# Side-chain swaps in a nanobody against a Bacillota glyoxalase

The target was a glyoxalase from Bacillota.

Target sequence: MDKHIDECAKVFLRDQKQLFDEPVAYDLDEAKEFLEDCMAVYCKDIKELREVMDDEGMDVSELSNDELLEQLEVFKLDNGGYFFVEG

Starting nanobody, numbered sequentially along the chain: QVQLVETGGGLVQPGGSLRLSCTASGFVSRLYVLNWVRQAPGKGLEWLSGIEGYRGIISYADSVKGRFTISRDNAKNTLYLQMNSLQPDDTAVYFCARNVKFTLSSDLSAMAYWGQGTQVTVSS

Here is the predicted structure of the unmutated complex.
């Protein structure tokens, strides 16, 4: 996560309406704080995303890749990759 | 899969108290909004209370404010409703429900997952 925190925080700051109707972060520092508080995990591809979600106890075995990416906790990065908000 | 299971319902005298529990399993994040909702005989669903995960914000319907207390124990994945000063018109099936988003909302359409409910009967 540390290597990718700036990129993930920028995407969260832009796209947090996916999780919240009102912003919880108003700048990059607050977005980084949220991601750290919620133990967000960077995933380079969908394979890693499935592994992380499965390790967190989610039953993802019957989800297609499209269904996996529709989960509210999943964010797509602009240049590829994903992050998952654990909580 | 997400499962919500309510327990603690039963028969109680007017003026009495009950504590309901809702245990979440399958997939649980402390960030999800959890709610109590009830349905009295022949009536529609009535939102009672919700607790927001990230900041811990709590809201109550006016009909139960002061008598009911919502709380959660994230280590146990359990939501609670302490109900005091119960009256016959509190008789209902009580449901635990989880919102689609992490934002507290009393709008029932905001709730994606529901338990099967637990019966509370307040009668002499």
């Amino acid at each position: 996560m540390d290597k990718h925190i700036d990129e993930c925080a920028k995407v969260f700051l832009r796209d947090q309406k996916q999780l919240f109707d009102e912003p919880v972060a108003y700048d990059l520092d607050e977005a980084k704080e949220f991601l750290e508080d919620c133990m967000a995990v960077y995933c380079k591809d969908i394979k890693e995303l499935r592994e992380v979600m499965d390790d967190e106890g989610m039953d993802v075995s019957e989800l297609s890749n499209d269904e996996l990416l529709e989960q509210l906790e999943v964010f797509k990065l602009d240049n590829g990759g994903y992050f998952f908000v654990e909580g | 899969q997400v499962q919500l299971v309510e327990t603690g319902g039963g028969l109680v005298q007017p003026g009495g108290s009950l504590r309901l529990s809702c245990t979440a399993s399958g997939f649980v994040s402390r960030l999800y909004v959890l709610n109590w909702v009830r349905q009295a005989p022949g009536k529609g669903l009535e939102w009672l209370s919700g607790i927001e995960g990230y900041r811990g914000i709590i809201s109550y319907a006016d009909s139960v404010k002061g008598r009911f207390t919502i709380s959660r124990d994230n280590a146990k994945n359990t939501l609670y409703l302490q109900m005091n000063s119960l009256q016959p018109d509190d008789t209902a099936v009580y449901f635990c429900a989880r919102n689609v988003k992490f934002t507290l909302s009393s709008d029932l359409s905001a709730m994606a997952y529901w338990g099967q409910g637990t019966q509370v009967t307040v009668s002499s």

All structures were computational predictions, and each outcome was judged from the modelled interface rather than measured.

## Tyr32Ala + Val100Lys + Lys101Gly

Predicted binding was far weaker with these swaps than for the starting design, which remained the reference. In the binder, Tyr32 had hydrogen-bonded to target Glu73, Val100 had grazed target Leu72, and Lys101 had formed a salt bridge with target Asp21 while contacting Lys17 and Leu19. The variant could not be placed reliably, and no single swap could be blamed.

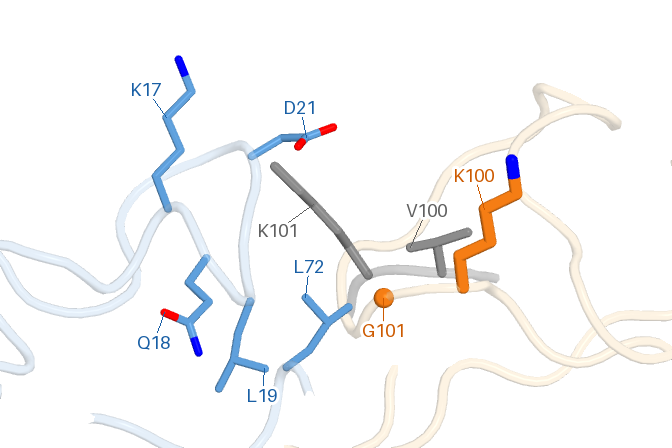
Lys101Gly and Val100Lys, with old side chains in gray, new ones in orange, and target Lys17, Leu19, Asp21 and Leu72 in blue. The close-ups each come from a single predicted structure, whose polar contacts are dashed; the text follows the consensus of the predictions, so the two can differ.

## Phe27Tyr

Phe27Tyr was expected to enhance affinity, and the variant became the reference. In CDR1, phenylalanine had rested against target Met58 and Glu73. Tyrosine lay along target Glu56, Gly57 and Met58 and hydrogen-bonded to the Glu86 backbone, so its hydroxyl may have supplied a useful anchor. Binder Phe102 also gained contact with target Glu73, while binder Tyr32 lost its hydrogen bond there.

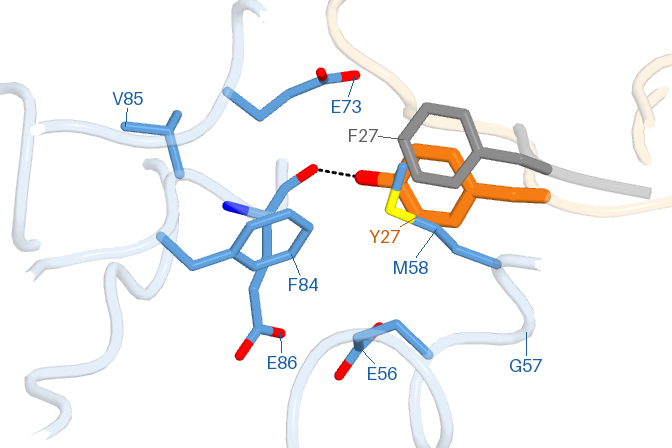
Phe27Tyr beside target Glu56, Gly57, Met58, Glu73 and Glu86.

## Phe102Tyr

Phe102Tyr left predicted affinity about the same and was not kept. Both residues at this CDR3 position covered target Leu19, Phe20 and Glu73 and paired with the Leu19 backbone. Tyrosine added a hydrogen bond to Glu73, perhaps worth little more than the bonds to water it replaced, and binder Tyr27 lost touch with target Gly57.

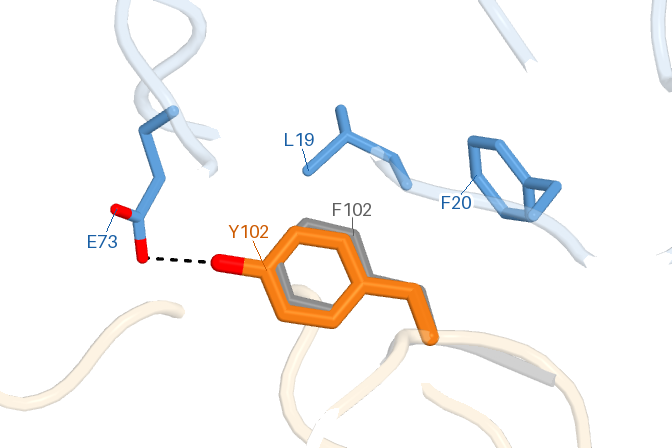
Phe102Tyr with target Leu19, Phe20 and Glu73.

## Arg30Gln + Phe102Tyr + Thr103Ser

The predicted effect of this combination was neutral, so the reference stood. Binder Gln30 only brushed target Gly87, where arginine had packed, and Tyr102 traded packing against target Glu73 for a hydrogen bond. Binder Ser103 held target Asp21 as threonine had, suggesting that the methyl group was dispensable.

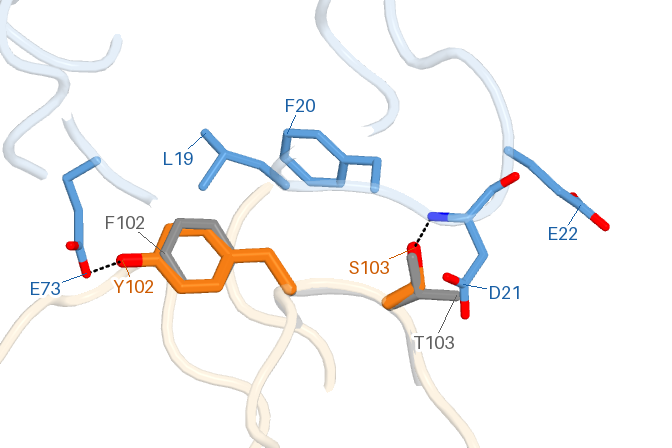
Phe102Tyr and Thr103Ser near target Leu19, Phe20, Asp21 and Glu73.

## Val28Thr + Val100Leu + Thr103Ser

Predicted affinity increased with these swaps, and all three were carried forward. In CDR3, the longer Leu100 settled against target Leu72, which valine had hardly reached. Binder position 28 had no stable contact before or after, and Ser103 preserved the hydrogen bond to the target Asp21 backbone. Better hydrophobic packing was the likeliest explanation, although Val100Leu was not tested alone.

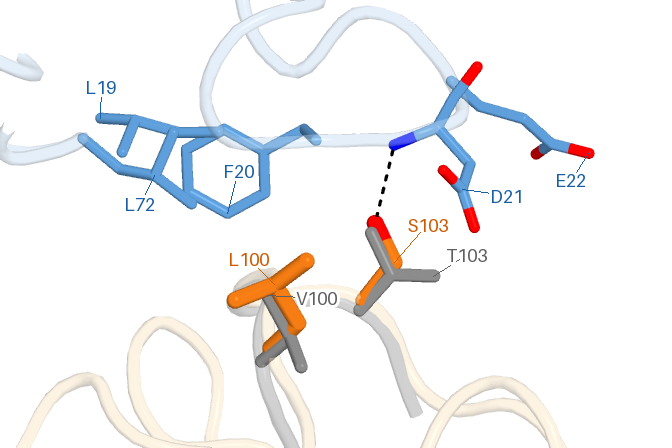
Thr103Ser and Val100Leu with target Asp21 and Leu72.

## Tyr32Lys + Glu52Met + Tyr54Val + Arg55Val

This variant was expected to be a far weaker binder and was dropped. In the reference's CDR2, Tyr54 had covered target Phe20, Val24, Phe34 and Cys38 and hydrogen-bonded to Asp37, while Arg55 bonded to the target Val24 backbone. Binder Tyr32 had also regained its bond to target Glu73. The variant had no dependable binding mode, possibly because two short valines could not replace those CDR2 contacts.

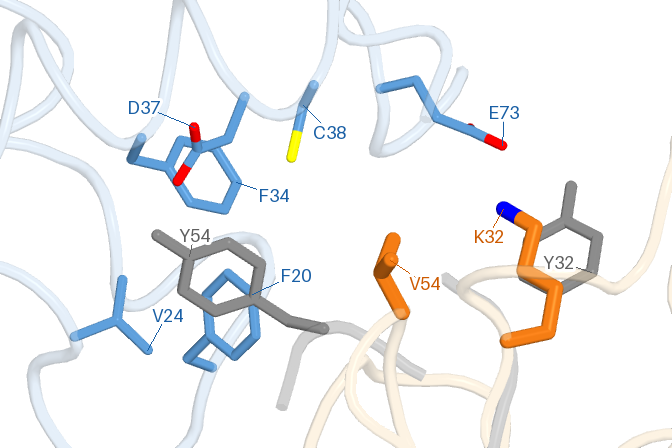
Tyr54Val and Tyr32Lys laid onto the reference pose, near target Phe20, Val24, Phe34, Asp37 and Glu73.

## Tyr27Phe + Arg30Gln + Phe102Tyr

Predicted affinity decreased sharply with this set, and the reference was retained. Binder Tyr27 had lain along target Glu56 to Met58, and Arg30 had bonded to the backbones of target Asp37 and Gly87. Neither replacement held a lasting contact. Binder Tyr102 kept target Leu19 and Phe20 but lost Glu73. The loosening of CDR1 probably contributed to the drop.

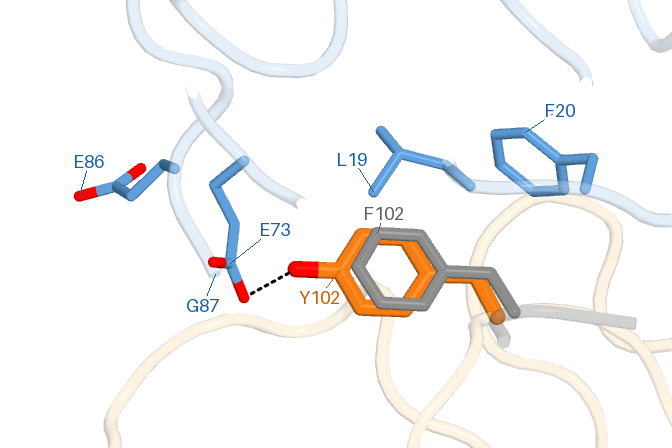
Phe102Tyr among target Leu19, Phe20, Glu73, Glu86 and Gly87.

## Tyr27Thr + Leu100Ile + Phe102Tyr + Ser103Glu

These swaps were expected to reduce affinity greatly and were not adopted. No trustworthy pose emerged. Threonine removed the binder ring that had lain against target Met58, and Glu103 put a negative charge where serine had touched target Asp21. Lost packing and repulsion were both plausible causes.

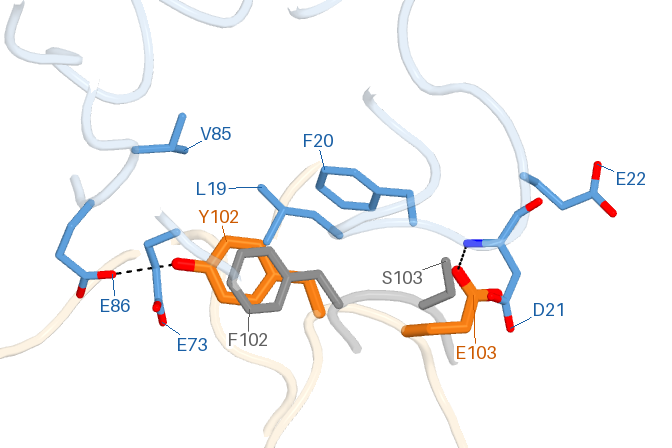
Phe102Tyr and Ser103Glu beside target Leu19, Phe20, Asp21 and Glu22.

## Leu31Val + Tyr54Met + Leu100Met + Ser103His

The predicted effect of these four swaps was strongly negative, leaving the reference in place. Binder Leu31 and Tyr54 had met around target Cys38, while Leu100 and Ser103 had touched target Leu72 and Asp21, respectively. Shortening the first and removing the second's ring may have spoiled that fit, but the modelled complex was too uncertain to tell.

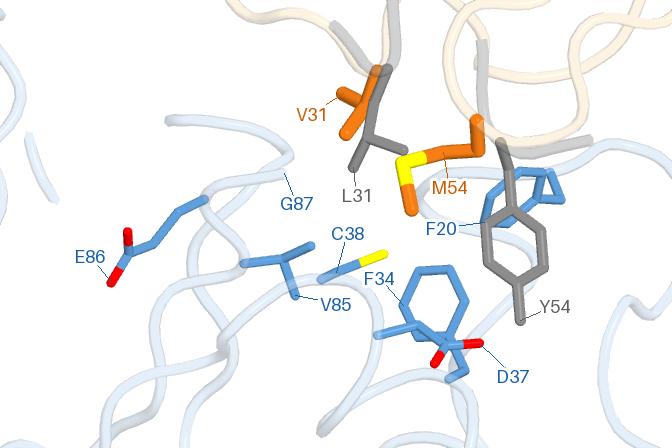
Tyr54Met and Leu31Val superimposed on the reference pose, with target Phe20, Phe34, Asp37, Cys38 and Gly87.

## Tyr32Val + Glu52Asp + Phe102Thr

Predicted binding was much weaker for this variant, which was discarded. It found no convincing placement. Binder Tyr32 had bonded to target Glu73, Glu52 had skimmed target Phe20, and Phe102 had covered target Leu19, Phe20 and Glu73. Replacing two aromatic rings with small branched side chains may have removed too much contact surface.

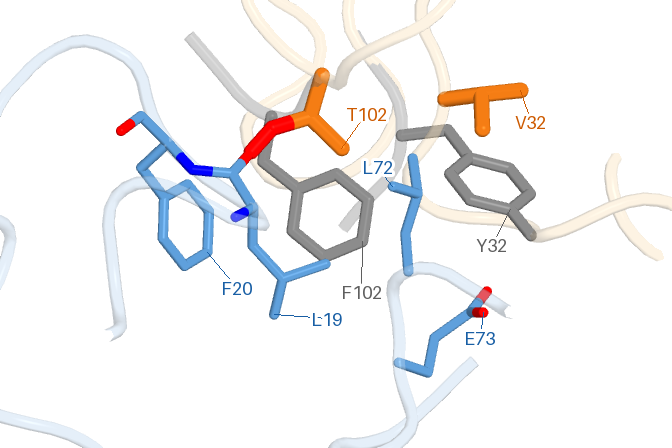
Phe102Thr and Tyr32Val near target Leu19, Phe20, Leu72 and Glu73.

## Tyr27Ile + Arg30Tyr + Ser103Arg

A large decrease in predicted affinity followed these swaps, and none was kept. They removed the binder ring beside target Met58, replaced the arginine bonded to target Asp37 and Gly87, and lengthened the residue at target Asp21. Arginine might seem a good partner for that aspartate, but there was no reliable pose to support such a pairing.

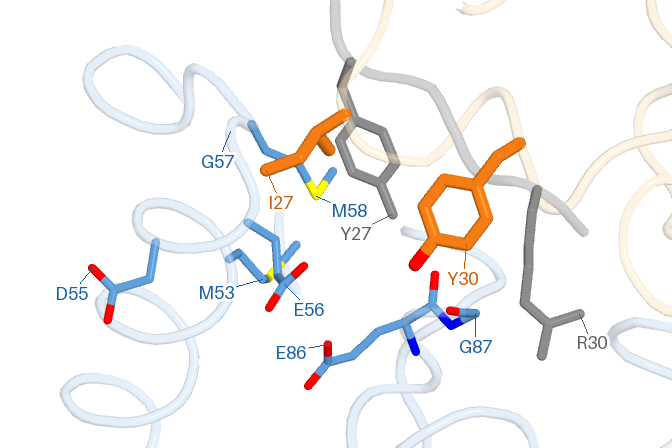
Tyr27Ile and Arg30Tyr laid onto the reference pose, beside target Glu56, Gly57, Met58 and Gly87.

## Arg30Tyr

Arg30Tyr alone made no appreciable difference to predicted binding and was not retained. Tyrosine kept the bond to the target Asp37 backbone, lost the one to Gly87, and leaned on Cys38 and Gly87. Binder Leu31 exchanged target Cys38 for Phe34, while binder Ser29 and Phe102 lost contacts with target Glu86 and Glu73, respectively. This tolerance suggested that the preceding drop involved the other swaps.

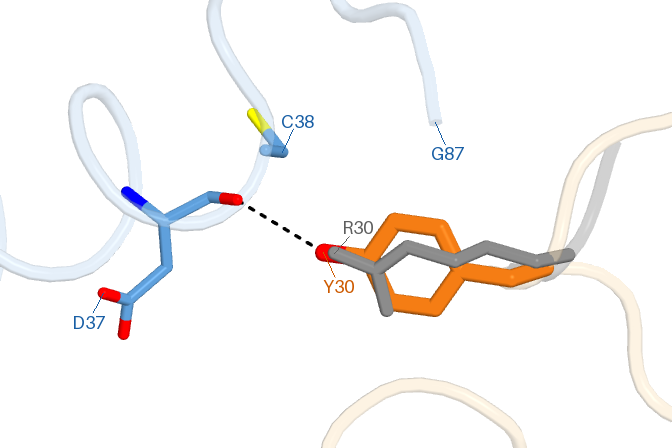
Arg30Tyr with target Asp37, Cys38 and Gly87.

## Tyr27Phe + Arg30Gln + Tyr32Ala + Phe102Tyr

This variant was expected to be a stronger binder and became the reference. Binder Phe27 nestled among target Glu56, Met58, Glu73 and Phe84, and Tyr102 hydrogen-bonded to target Glu73, as binder Tyr32 had before. In CDR1, Ala32 made no stable contact, Gln30 kept only the packing against target Gly87, and Leu31 gained target Phe34.

Without Tyr32Ala, the other three swaps had sharply reduced predicted affinity from the same reference, so alanine made the difference in this setting. Removing the bulky ring plausibly made room for binder Phe27 and Tyr102 around target Glu73.

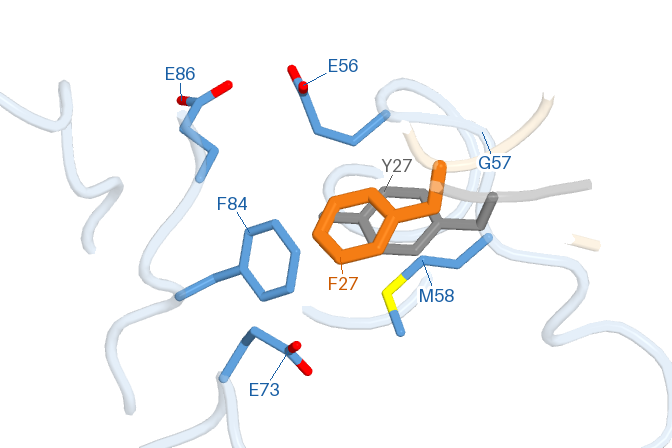
Tyr27Phe among target Glu56, Met58, Glu73 and Phe84.

## Phe27Arg + Glu52Asp + Arg55Gly + Ser103Asp

Predicted affinity decreased steeply with these swaps, so the reference held. The variant could not be positioned with confidence. Binder Arg27 brought charge to a site lined partly by target Met58 and Phe84, Gly55 replaced the residue bonded to target Val24, and Asp103 risked repelling target Asp21. Any of these could have contributed.

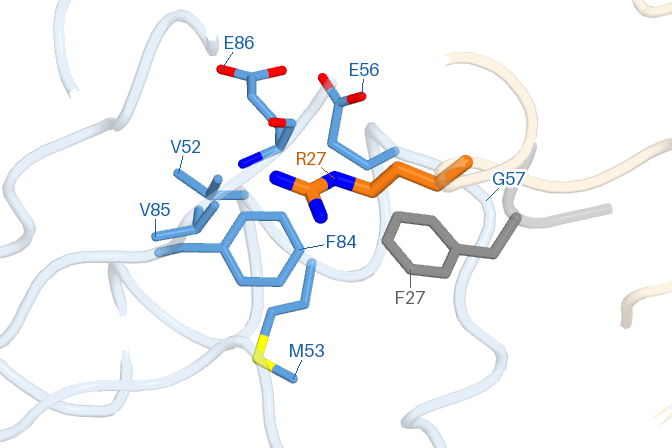
Phe27Arg overlaid on the reference pose, near target Glu56, Gly57, Phe84 and Glu86.

## Thr28Val + Leu100Val + Tyr102Val + Ser103Thr

Together these swaps had a strongly negative predicted effect and were set aside. Three of them undid the earlier gain that had brought binder Leu100 against target Leu72. Tyr102Val also removed the ring covering target Leu19 and Phe20 and the hydroxyl available to Glu73. CDR3 presumably lost too much packing, though no credible pose was available to show it.

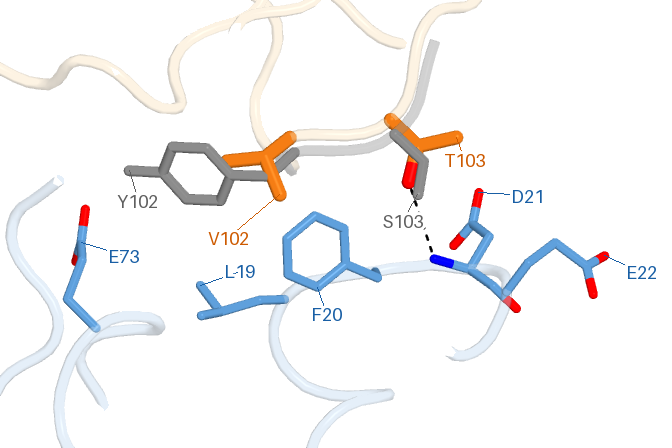
Tyr102Val and Ser103Thr with target Leu19, Phe20, Asp21 and Glu73.

## Lys101His

Lys101His was expected to reduce affinity, and lysine stayed. It had stretched across target Leu19, hydrogen-bonding to the Lys17 backbone and forming a salt bridge with Asp21. Histidine gave up these contacts for target Leu72, probably because it is shorter and mostly uncharged. Binder Leu31 and Tyr54 also lost packing against target Cys38 and Asp37, respectively.

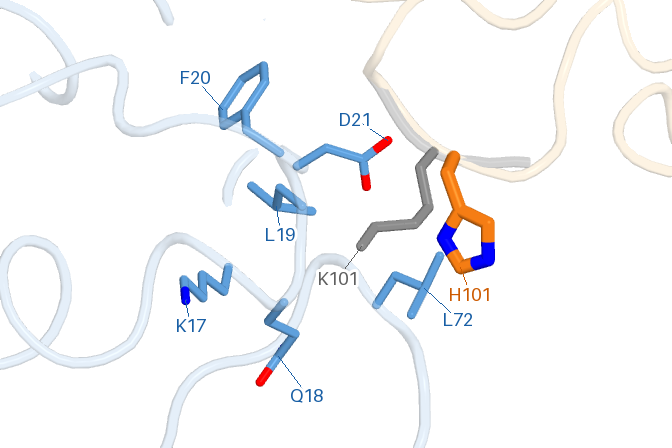
Lys101His beside target Lys17, Leu19, Asp21 and Leu72.

## Ser103Thr

Predicted binding was essentially unchanged by Ser103Thr, and the reference kept serine. Both residues touched target Asp21 and hydrogen-bonded to its backbone, so either small hydroxyl side chain appeared adequate.

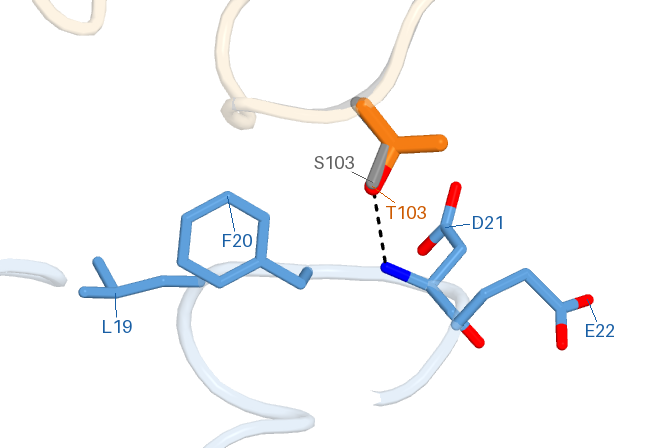
Ser103Thr along target Leu19, Phe20, Asp21 and Glu22.

## Gly26Asn + Tyr54Phe + Arg55Asn

These swaps made predicted binding far weaker and were rejected. Binder Phe54 still lay against target Val24 and Phe34 but lost Asp37, including the hydrogen bond. Binder Asn55 lost the bond to the target Val24 backbone, Asn26 remained peripheral, and Leu31 slipped off target Cys38. The missing CDR2 hydrogen bonds were a likely cause, although no swap was isolated.

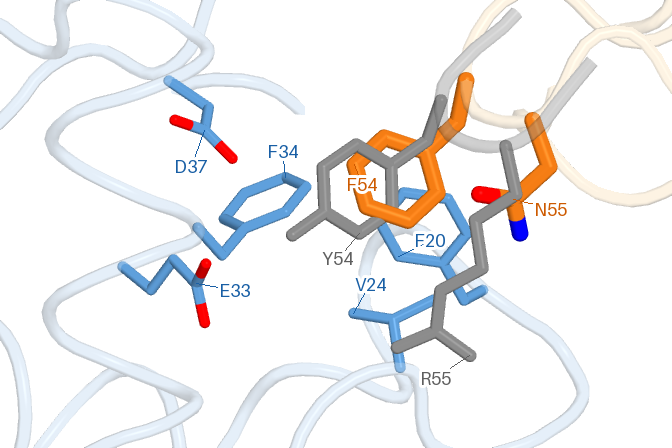
Tyr54Phe and Arg55Asn near target Val24, Phe34 and Asp37.

## Gln30Arg + Glu52Ser + Tyr102Ala + Ser103Thr

The predicted effect of this combination was negative, and it was not kept. Binder Ala102 preserved the contacts with target Leu19 and Phe20 but lost Glu73. The pose shifted, rearranging the packing of binder Phe27, Leu31 and Tyr54. A new salt bridge from binder Arg30 to target Glu56 apparently did not compensate.

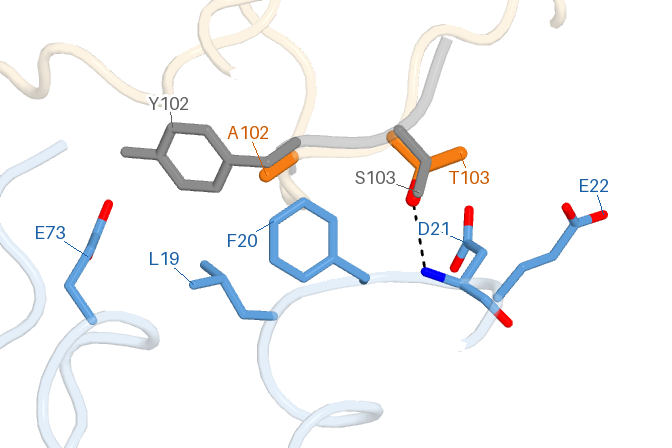
Tyr102Ala and Ser103Thr beside target Leu19, Phe20, Asp21 and Glu73.

## Final design: Val28Thr + Arg30Gln + Tyr32Ala + Val100Leu + Phe102Tyr + Thr103Ser

The best design came from the Tyr27Phe + Arg30Gln + Tyr32Ala + Phe102Tyr variant, which returned position 27 to its original phenylalanine. Its interface was modelled with confidence, and its predicted binding was far stronger than that of the starting nanobody.

Final sequence: QVQLVETGGGLVQPGGSLRLSCTASGFTSQLAVLNWVRQAPGKGLEWLSGIEGYRGIISYADSVKGRFTISRDNAKNTLYLQMNSLQPDDTAVYFCARNLKYSLSSDLSAMAYWGQGTQVTVSS

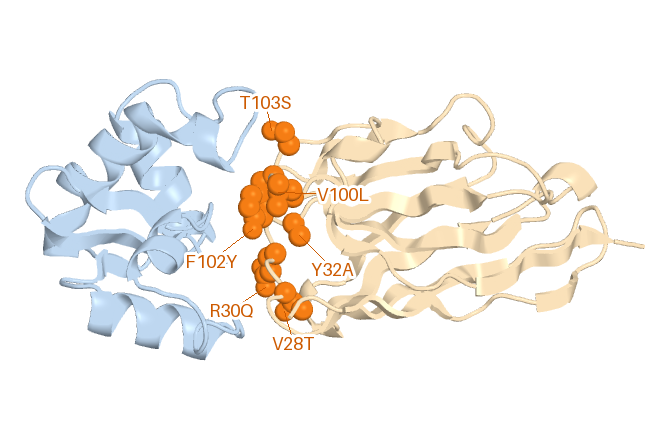
The final complex, with the target in pale blue, the binder in pale orange and side chains that differ from the start as orange spheres.

## What the predictions favored

In CDR3, the predictions favored Leu100 against target Leu72 and a long, positive Lys101 reaching target Lys17 and Asp21. They also favored an aromatic residue at binder position 102 over target Leu19 and Phe20, followed by serine or threonine at the target Asp21 backbone.

In CDR1, the preferred arrangement had an aromatic ring at position 27 against target Met58, with Leu31 on target Phe34, Cys38 and Gly87. Binder position 30 tolerated arginine, glutamine or tyrosine, but the combination of Phe27, Gln30 and Tyr102 paid off only once Tyr32 became alanine. In CDR2, every improved design kept Tyr54, with its ring on target Val24 and Phe34 and a hydrogen bond to Asp37, along with Arg55 bonded to the target Val24 backbone.

The predictions argued against histidine at binder position 101, non-aromatic residues at 27 or 102, large or charged residues at 103, and replacement of Tyr54 and Arg55. Only the first of these cautions rested on a single swap, and the others were inferred from combinations.